Biochemist: The target is a YolD-like family protein from Flavobacteriaceae: MTTTFKPIEKEAIADLIFPVTDVLTDKHEILQRKQDLERAMVIGNTEHVKIEIFFEDDKEQYVTNTTVWAVTPEHIVLKKGVTIPIKRIYRII

The starting minibinder is: MSERMKRLRKEAVELLKEMEEKIKKGKASKVLKGLYENLKELLDMGEKTEEIVLEAVIVNSKKYLNQ

Structure prediction before any mutation:
Amino acid sequence: MTTTFKPIEKEAIADLIFPVTDVLTDKHEILQRKQDLERAMVIGNTEHVKIEIFFEDDKEQYVTNTTVWAVTPEHIVLKKGVTIPIKRIYRII
Amino acid sequence: MSERMKRLRKEAVELLKEMEEKIKKGKASKVLKGLYENLKELLDMGEKTEEIVLEAVIVNSKKYLNQ
Repeated sequence: MTTTFKPIEKEAIADLIFPVTDVLTDKHEILQRKQDLERAMVIGNTEHVKIEIFFEDDKEQYVTNTTVWAVTPEHIVLKKGVTIPIKRIYRII
Repeated sequence: MSERMKRLRKEAVELLKEMEEKIKKGKASKVLKGLYENLKELLDMGEKTEEIVLEAVIVNSKKYLNQ
């Protein structure tokens, strides 16, 4: 079964509703996700490279292509100040 | 605007000055230069910026300002 993530512009992400649950359950994947996001923040601030962020709100799975500006324990901050809860992120590319 | 937001914005302005001085002296890392531009954009957005967003960029900026 192939799961298709729907493209979404970062400006529309502010309207999404995020559950508090983590989309991942495996501790290895959770740690790797955090490390990947921190690396993405460094690359985003040094090379301005856009990455694909795969995440899920309360209804659908999305992908957005943008730059990570900052990482907190609970959220990532995208270009122009949009946020996504880390627990709702499957992976980045 | 809340008192916390006012304090965060003042802190951001002071932080931008410190970052700019390091950039002028050629002592700023690439990450710090990028954080500088992002923090400037957040301040330019004014009250539309959420406290959690501004605080996150401030915290990350301080980390790379010190090394």

Structural biologist: Every structure and outcome here reflects a prediction model's view of the interface, not a laboratory measurement.

Biochemist: What does V53A do in the binder's third helix?

Structural biologist: Val53 has no contacts to go by, since the starting design cannot be placed reliably on the target. The variant scores far above the start and becomes the reference, the design that later substitutions build on. Ala53 nestles against target Val77 and Gly81, suggesting that valine is too bulky for this close approach.

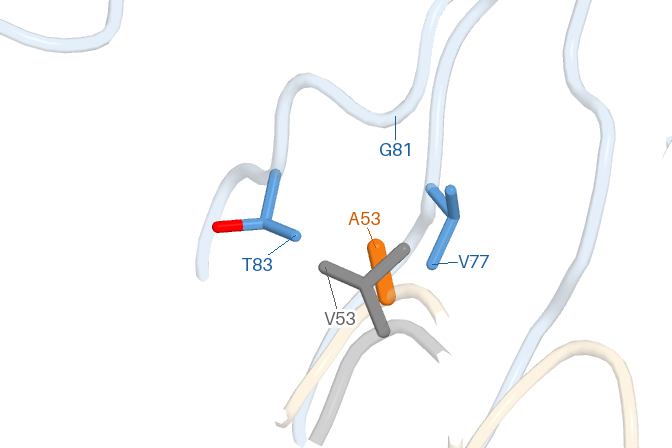
V53A near target Val77, Gly81 and Thr83, with the old side chain gray, the new one orange and target residues blue. Throughout, dashed lines are the polar contacts of just the one model drawn; the text follows the consensus of the predictions, so the two can differ.

Biochemist: And L35Y, in the second helix?

Structural biologist: Leu35 rests on target Asn45 and hydrogen-bonds to it through its own backbone. Predicted affinity falls sharply. Tyrosine still touches Asn45 and bonds to the backbone of target Trp69, but the original hydrogen bond disappears, and binder Tyr64 leaves target Met41. The larger ring may shift the binder.

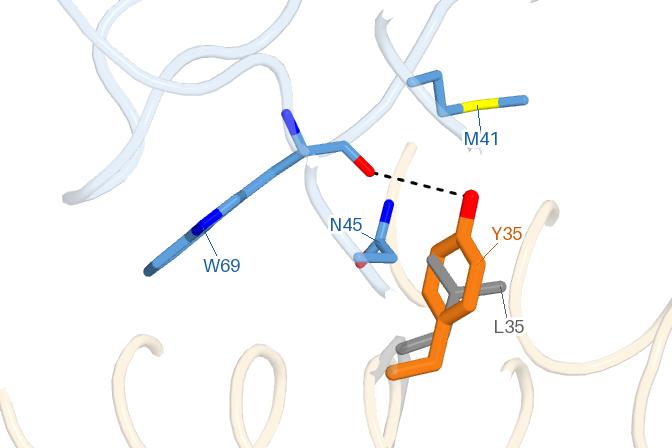
L35Y beside target Met41, Asn45 and Trp69.

Biochemist: What about V31T, a turn earlier?

Structural biologist: Val31 lies against target Thr46. The calculation disfavors this substitution. Threonine only grazes target Val42, Asn45 and Thr46. It resembles valine in shape, so the likely cost is having a hydroxyl where a methyl group makes nonpolar contact.

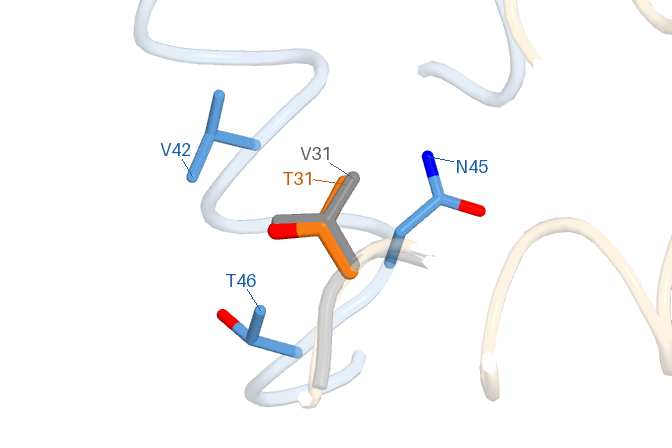
V31T with target Val42, Asn45 and Thr46.

Biochemist: How does L42V fare?

Structural biologist: Leu42, in the second helix, leans on target Trp69. The variant scores far below the reference. Valine touches the same residue, so the contacts alone don't explain it. Perhaps a shorter, beta-branched side chain suits the ring or the helix less well.

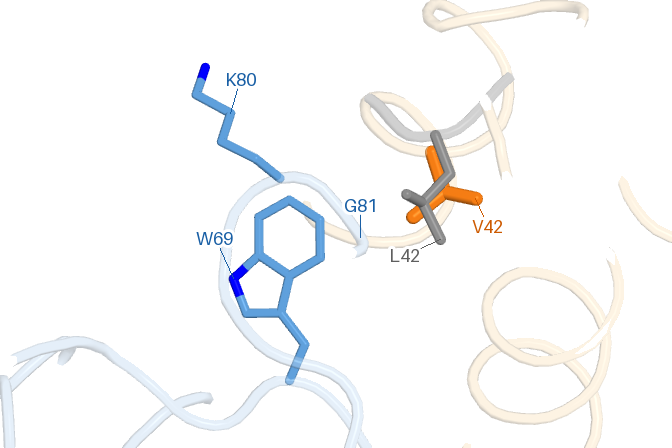
L42V near target Trp69, Lys80 and Gly81.

Biochemist: What happens with N60D, in the third helix?

Structural biologist: Asn60 contacts target Ala70 and hydrogen-bonds to the backbone of target Val71. The modelled interaction gets weaker. Aspartate keeps both contacts, but its charge may be costly to take out of water against this strand.

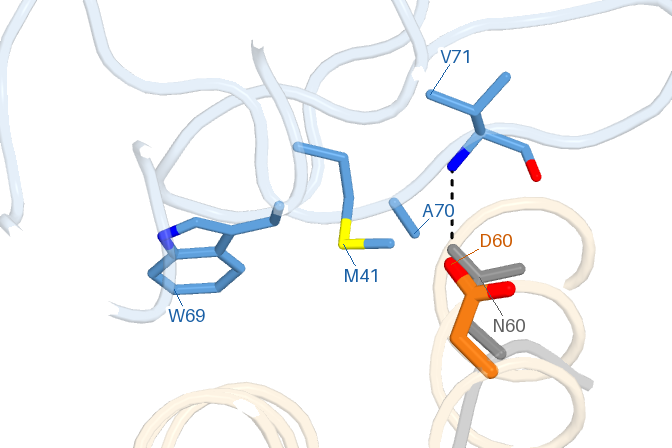
N60D with target Met41, Trp69, Ala70 and Val71.

Biochemist: G34S adds a side chain to the second helix. What follows?

Structural biologist: Gly34 just brushes target Asn45. With serine, predicted affinity falls. Ser34 hydrogen-bonds to Asn45's side chain and backbone, yet binder Lys30 loses its salt bridge to target Glu47, binder Val31 its packing against target Thr46, and binder Leu35 its backbone bond to Asn45. The local gain seems to displace the neighbours.

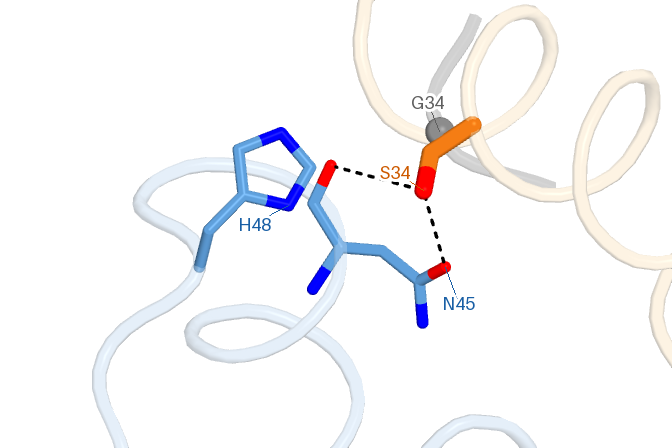
G34S beside target Asn45 and His48.

Biochemist: And removing a methyl group with A56G?

Structural biologist: Ala56, in the third helix, lightly contacts target Ala70, Thr72 and Val77. This substitution is favored by the calculation and joins V53A in the reference. Glycine has the same faint contacts, leaving the reason unclear, though it might let the helix settle closer to the target's strands.

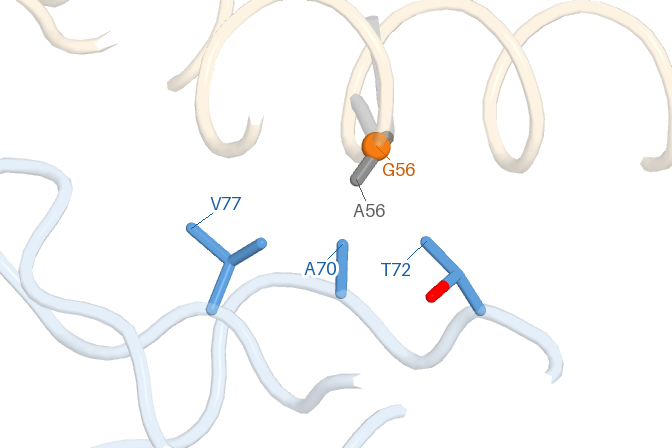
A56G near target Ala70, Thr72 and Val77.

Biochemist: What does G34T do on that background?

Structural biologist: Gly34 still skims target Asn45. The modelled interaction gets much weaker. Threonine meets target Asn45 and His48 and bonds to the Asn45 backbone, but the binder again loses the Lys30 salt bridge and the Leu35 backbone bond. Crowding is the probable cause.

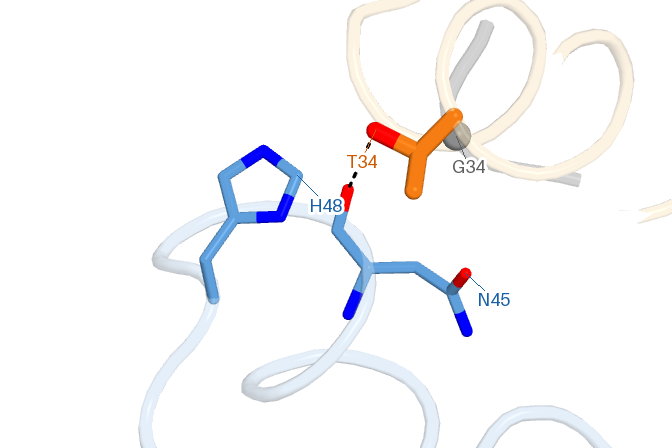
G34T with target Asn45 and His48.

Biochemist: How about A53K?

Structural biologist: Ala53 sits against target Val77 and Gly81. Lysine is predicted to be very harmful, and the binder no longer has a dependable placement. Like the starting valine, it probably exceeds the available space, and it brings a charge as well.

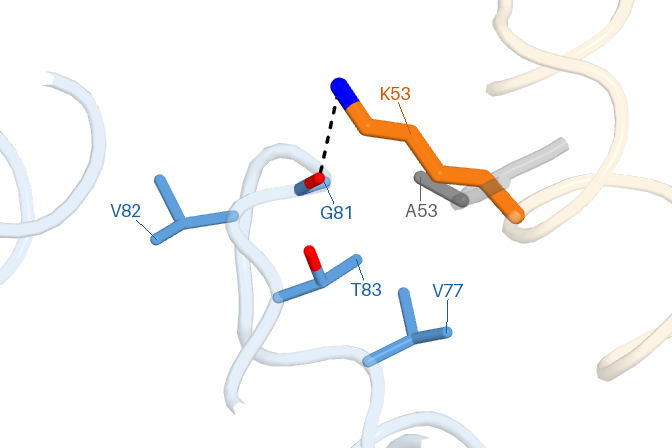
A53K near target Val77, Gly81, Val82 and Thr83.

Biochemist: What comes of an aromatic ring, with G34Y?

Structural biologist: The reference's glycine makes only glancing contact with target Asn45. The calculation strongly disfavors tyrosine. The ring lies against Asn45, while binder Leu35 loses both its contacts with that residue and binder Lys30 loses its salt bridge. It appears to wedge the helix away.

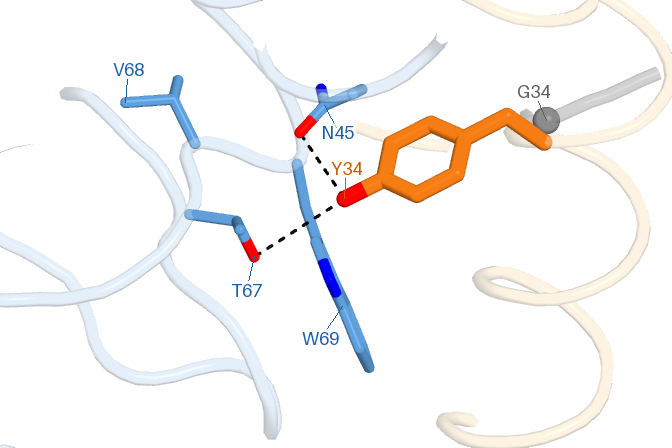
G34Y beside target Asn45, Thr67, Val68 and Trp69.

Biochemist: And E50F, in the loop before the third helix?

Structural biologist: Glu50 hydrogen-bonds to target Thr83. This variant scores below the reference. Phenylalanine cannot make that bond and touches target Ala14 instead, apparently too small a nonpolar patch to compensate.

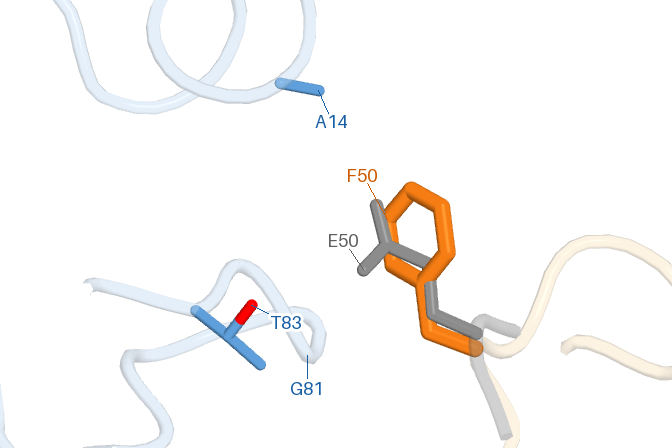
E50F with target Ala14, Gly81 and Thr83.

Biochemist: What is the prediction for G34I?

Structural biologist: Gly34 lies just within reach of target Asn45. Predicted affinity falls steeply with isoleucine, and the binder's position becomes too uncertain to assign contacts. Together with serine, threonine and tyrosine, this suggests that there is little room here for a side chain, polar or not.

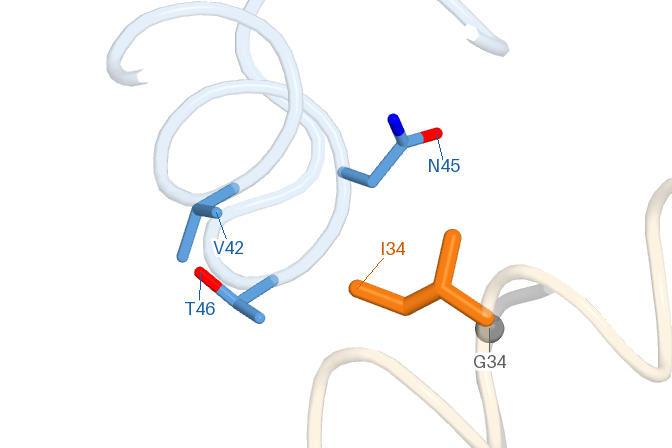
G34I near target Val42, Asn45 and Thr46.

Biochemist: How does V57I compare?

Structural biologist: Val57, in the third helix, grazes target Ala70 and Val77. The substitution is predicted to be harmful. Isoleucine retains only a light touch on Ala70, so its extra carbon may hinder the fit against the strands.

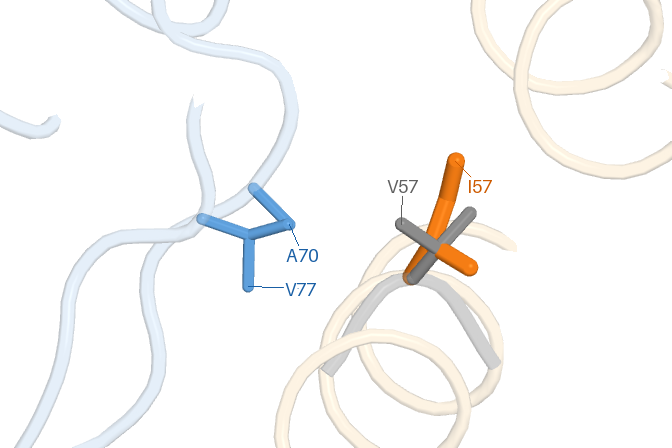
V57I beside target Ala70 and Val77.

Biochemist: What about introducing a charge with V31K?

Structural biologist: Val31 rests against target Thr46. The variant scores far below the reference. Lysine still reaches Thr46, but binder Leu35 loses its backbone bond to target Asn45. A long, charged side chain probably seats this end of the helix less well than compact, nonpolar valine.

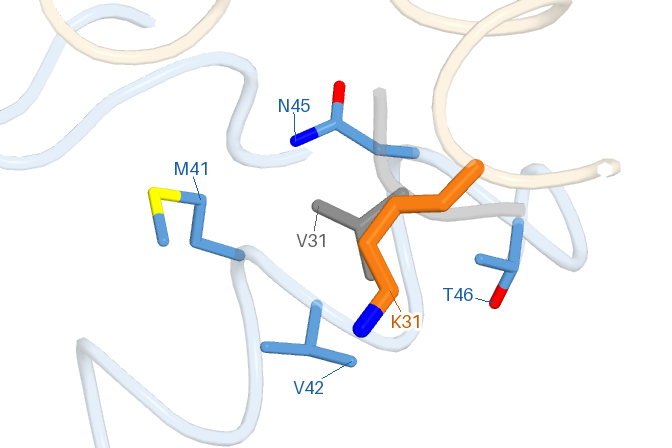
V31K with target Met41, Val42, Asn45 and Thr46.

Biochemist: And L65Y, near the binder's C-terminus?

Structural biologist: Leu65, in the third helix, has no consistent contact with the target. The substitution is predicted to be harmless but brings no gain, so the reference keeps leucine. Tyrosine finds no partner either, which presumably explains the indifference.

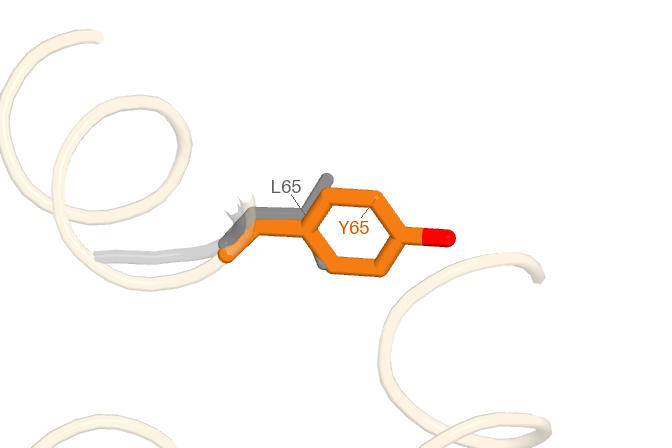
L65Y, with no target residue close enough to be drawn.

Biochemist: What does V31S do?

Structural biologist: It replaces the valine that sits on target Thr46, and the modelled interaction gets far weaker. Serine only brushes target Val42, Asn45 and Thr46, and binder Leu35's backbone bond is lost. Threonine keeps a methyl group and costs less, which supports a need for snug nonpolar contact.

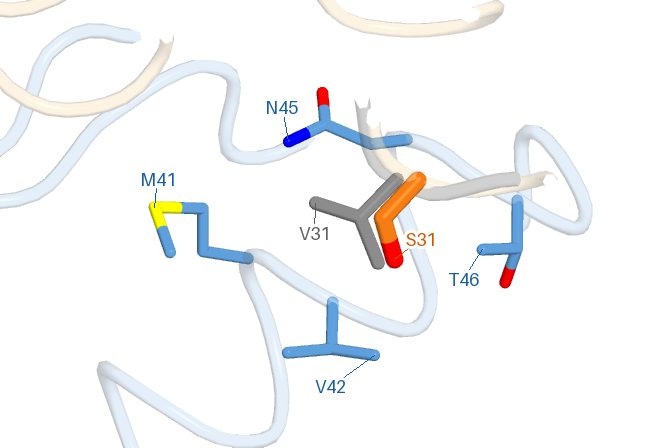
V31S near target Met41, Val42, Asn45 and Thr46.

Biochemist: How does V59L turn out?

Structural biologist: Val59, in the third helix, makes no lasting target contact. Predicted affinity rises, and this variant becomes the reference. Leucine reaches Thr72 in a target loop, so its extra length probably extends the interface. Its greater preference for helices may also contribute.

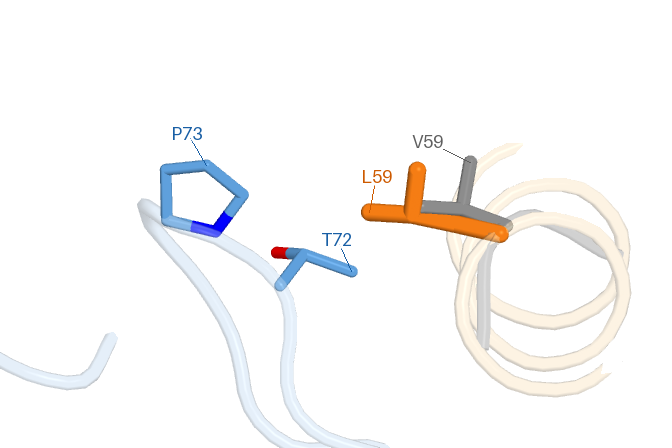
V59L beside target Thr72 and Pro73.

Biochemist: And K25A, in the first helix?

Structural biologist: Lys25 has no regular partner on the target. The variant scores about level with the reference, so lysine stays. Alanine has no partner either, as expected for a position outside the interface.

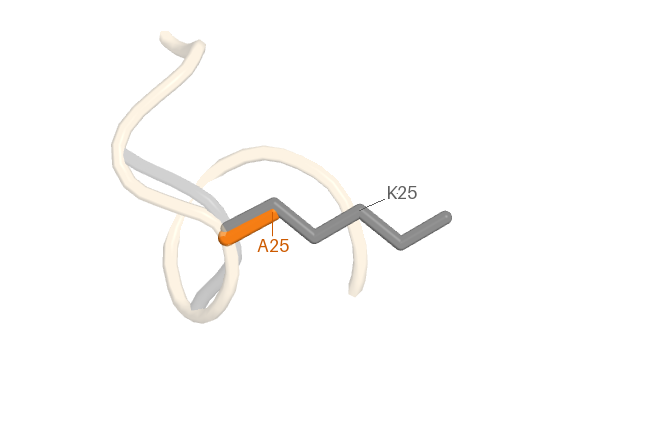
K25A, with no target residue near enough to show.

Biochemist: Which design is best overall?

Structural biologist: The one carrying V53A/A56G/V59L, which scores far above the start and has a confidently predicted interface: MSERMKRLRKEAVELLKEMEEKIKKGKASKVLKGLYENLKELLDMGEKTEEIALEGVILNSKKYLNQ

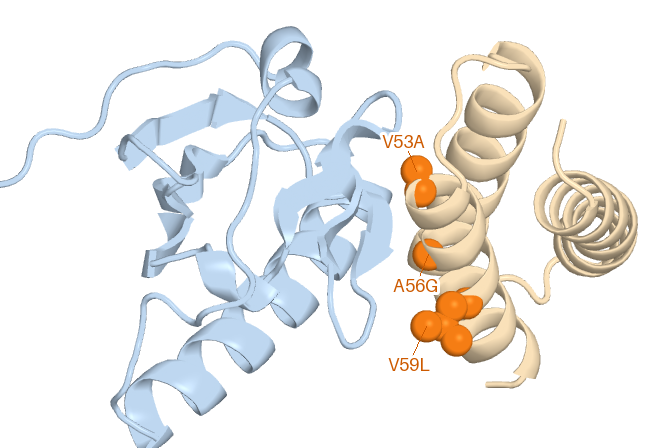
The whole final complex, with the target pale blue, the binder pale orange and the side chains changed by V53A/A56G/V59L as orange spheres.

Biochemist: So what does this target want from a binder?

Structural biologist: The predictions favor two helices fitted closely to its surface. On the binder's second helix, compact, nonpolar Val31 covers target Val42 and Thr46, while Lys30 supplies a positive charge for target Glu47. Target Asn45 takes hydrogen bonds from binder Asn38 and the Leu35 backbone, with Gly34 apparently leaving the necessary room. Binder Asn38, Glu41 and Leu42 gather around target Trp69, and target Lys80 pairs with Glu41 and touches binder Met45.

Across the target's strands, the predictions favor small residues, alanine at binder position 53 and glycine at 56, with valine preferred to isoleucine at 57. Hydrogen bonds flank that patch, from binder Glu50 to target Thr83 and from neutral binder Asn60 to the target's Val71 backbone. Larger hydrophobic side chains fit around it: binder Ile52 on target His75 and Thr83, Leu59 on target Thr72, and Tyr64 on target Met41. Binder positions 30, 38, 41, 45, 52 and 64 are never varied, so their roles rest on modelled contacts alone.

The calculation disfavors added bulk at binder positions 34 and 53, polar or charged residues at 31, tyrosine at 35, valine at 42, phenylalanine at 50 and a negative charge at 60. In these variants, a new hydrogen bond that comes at the expense of existing contacts is predicted to be a poor trade.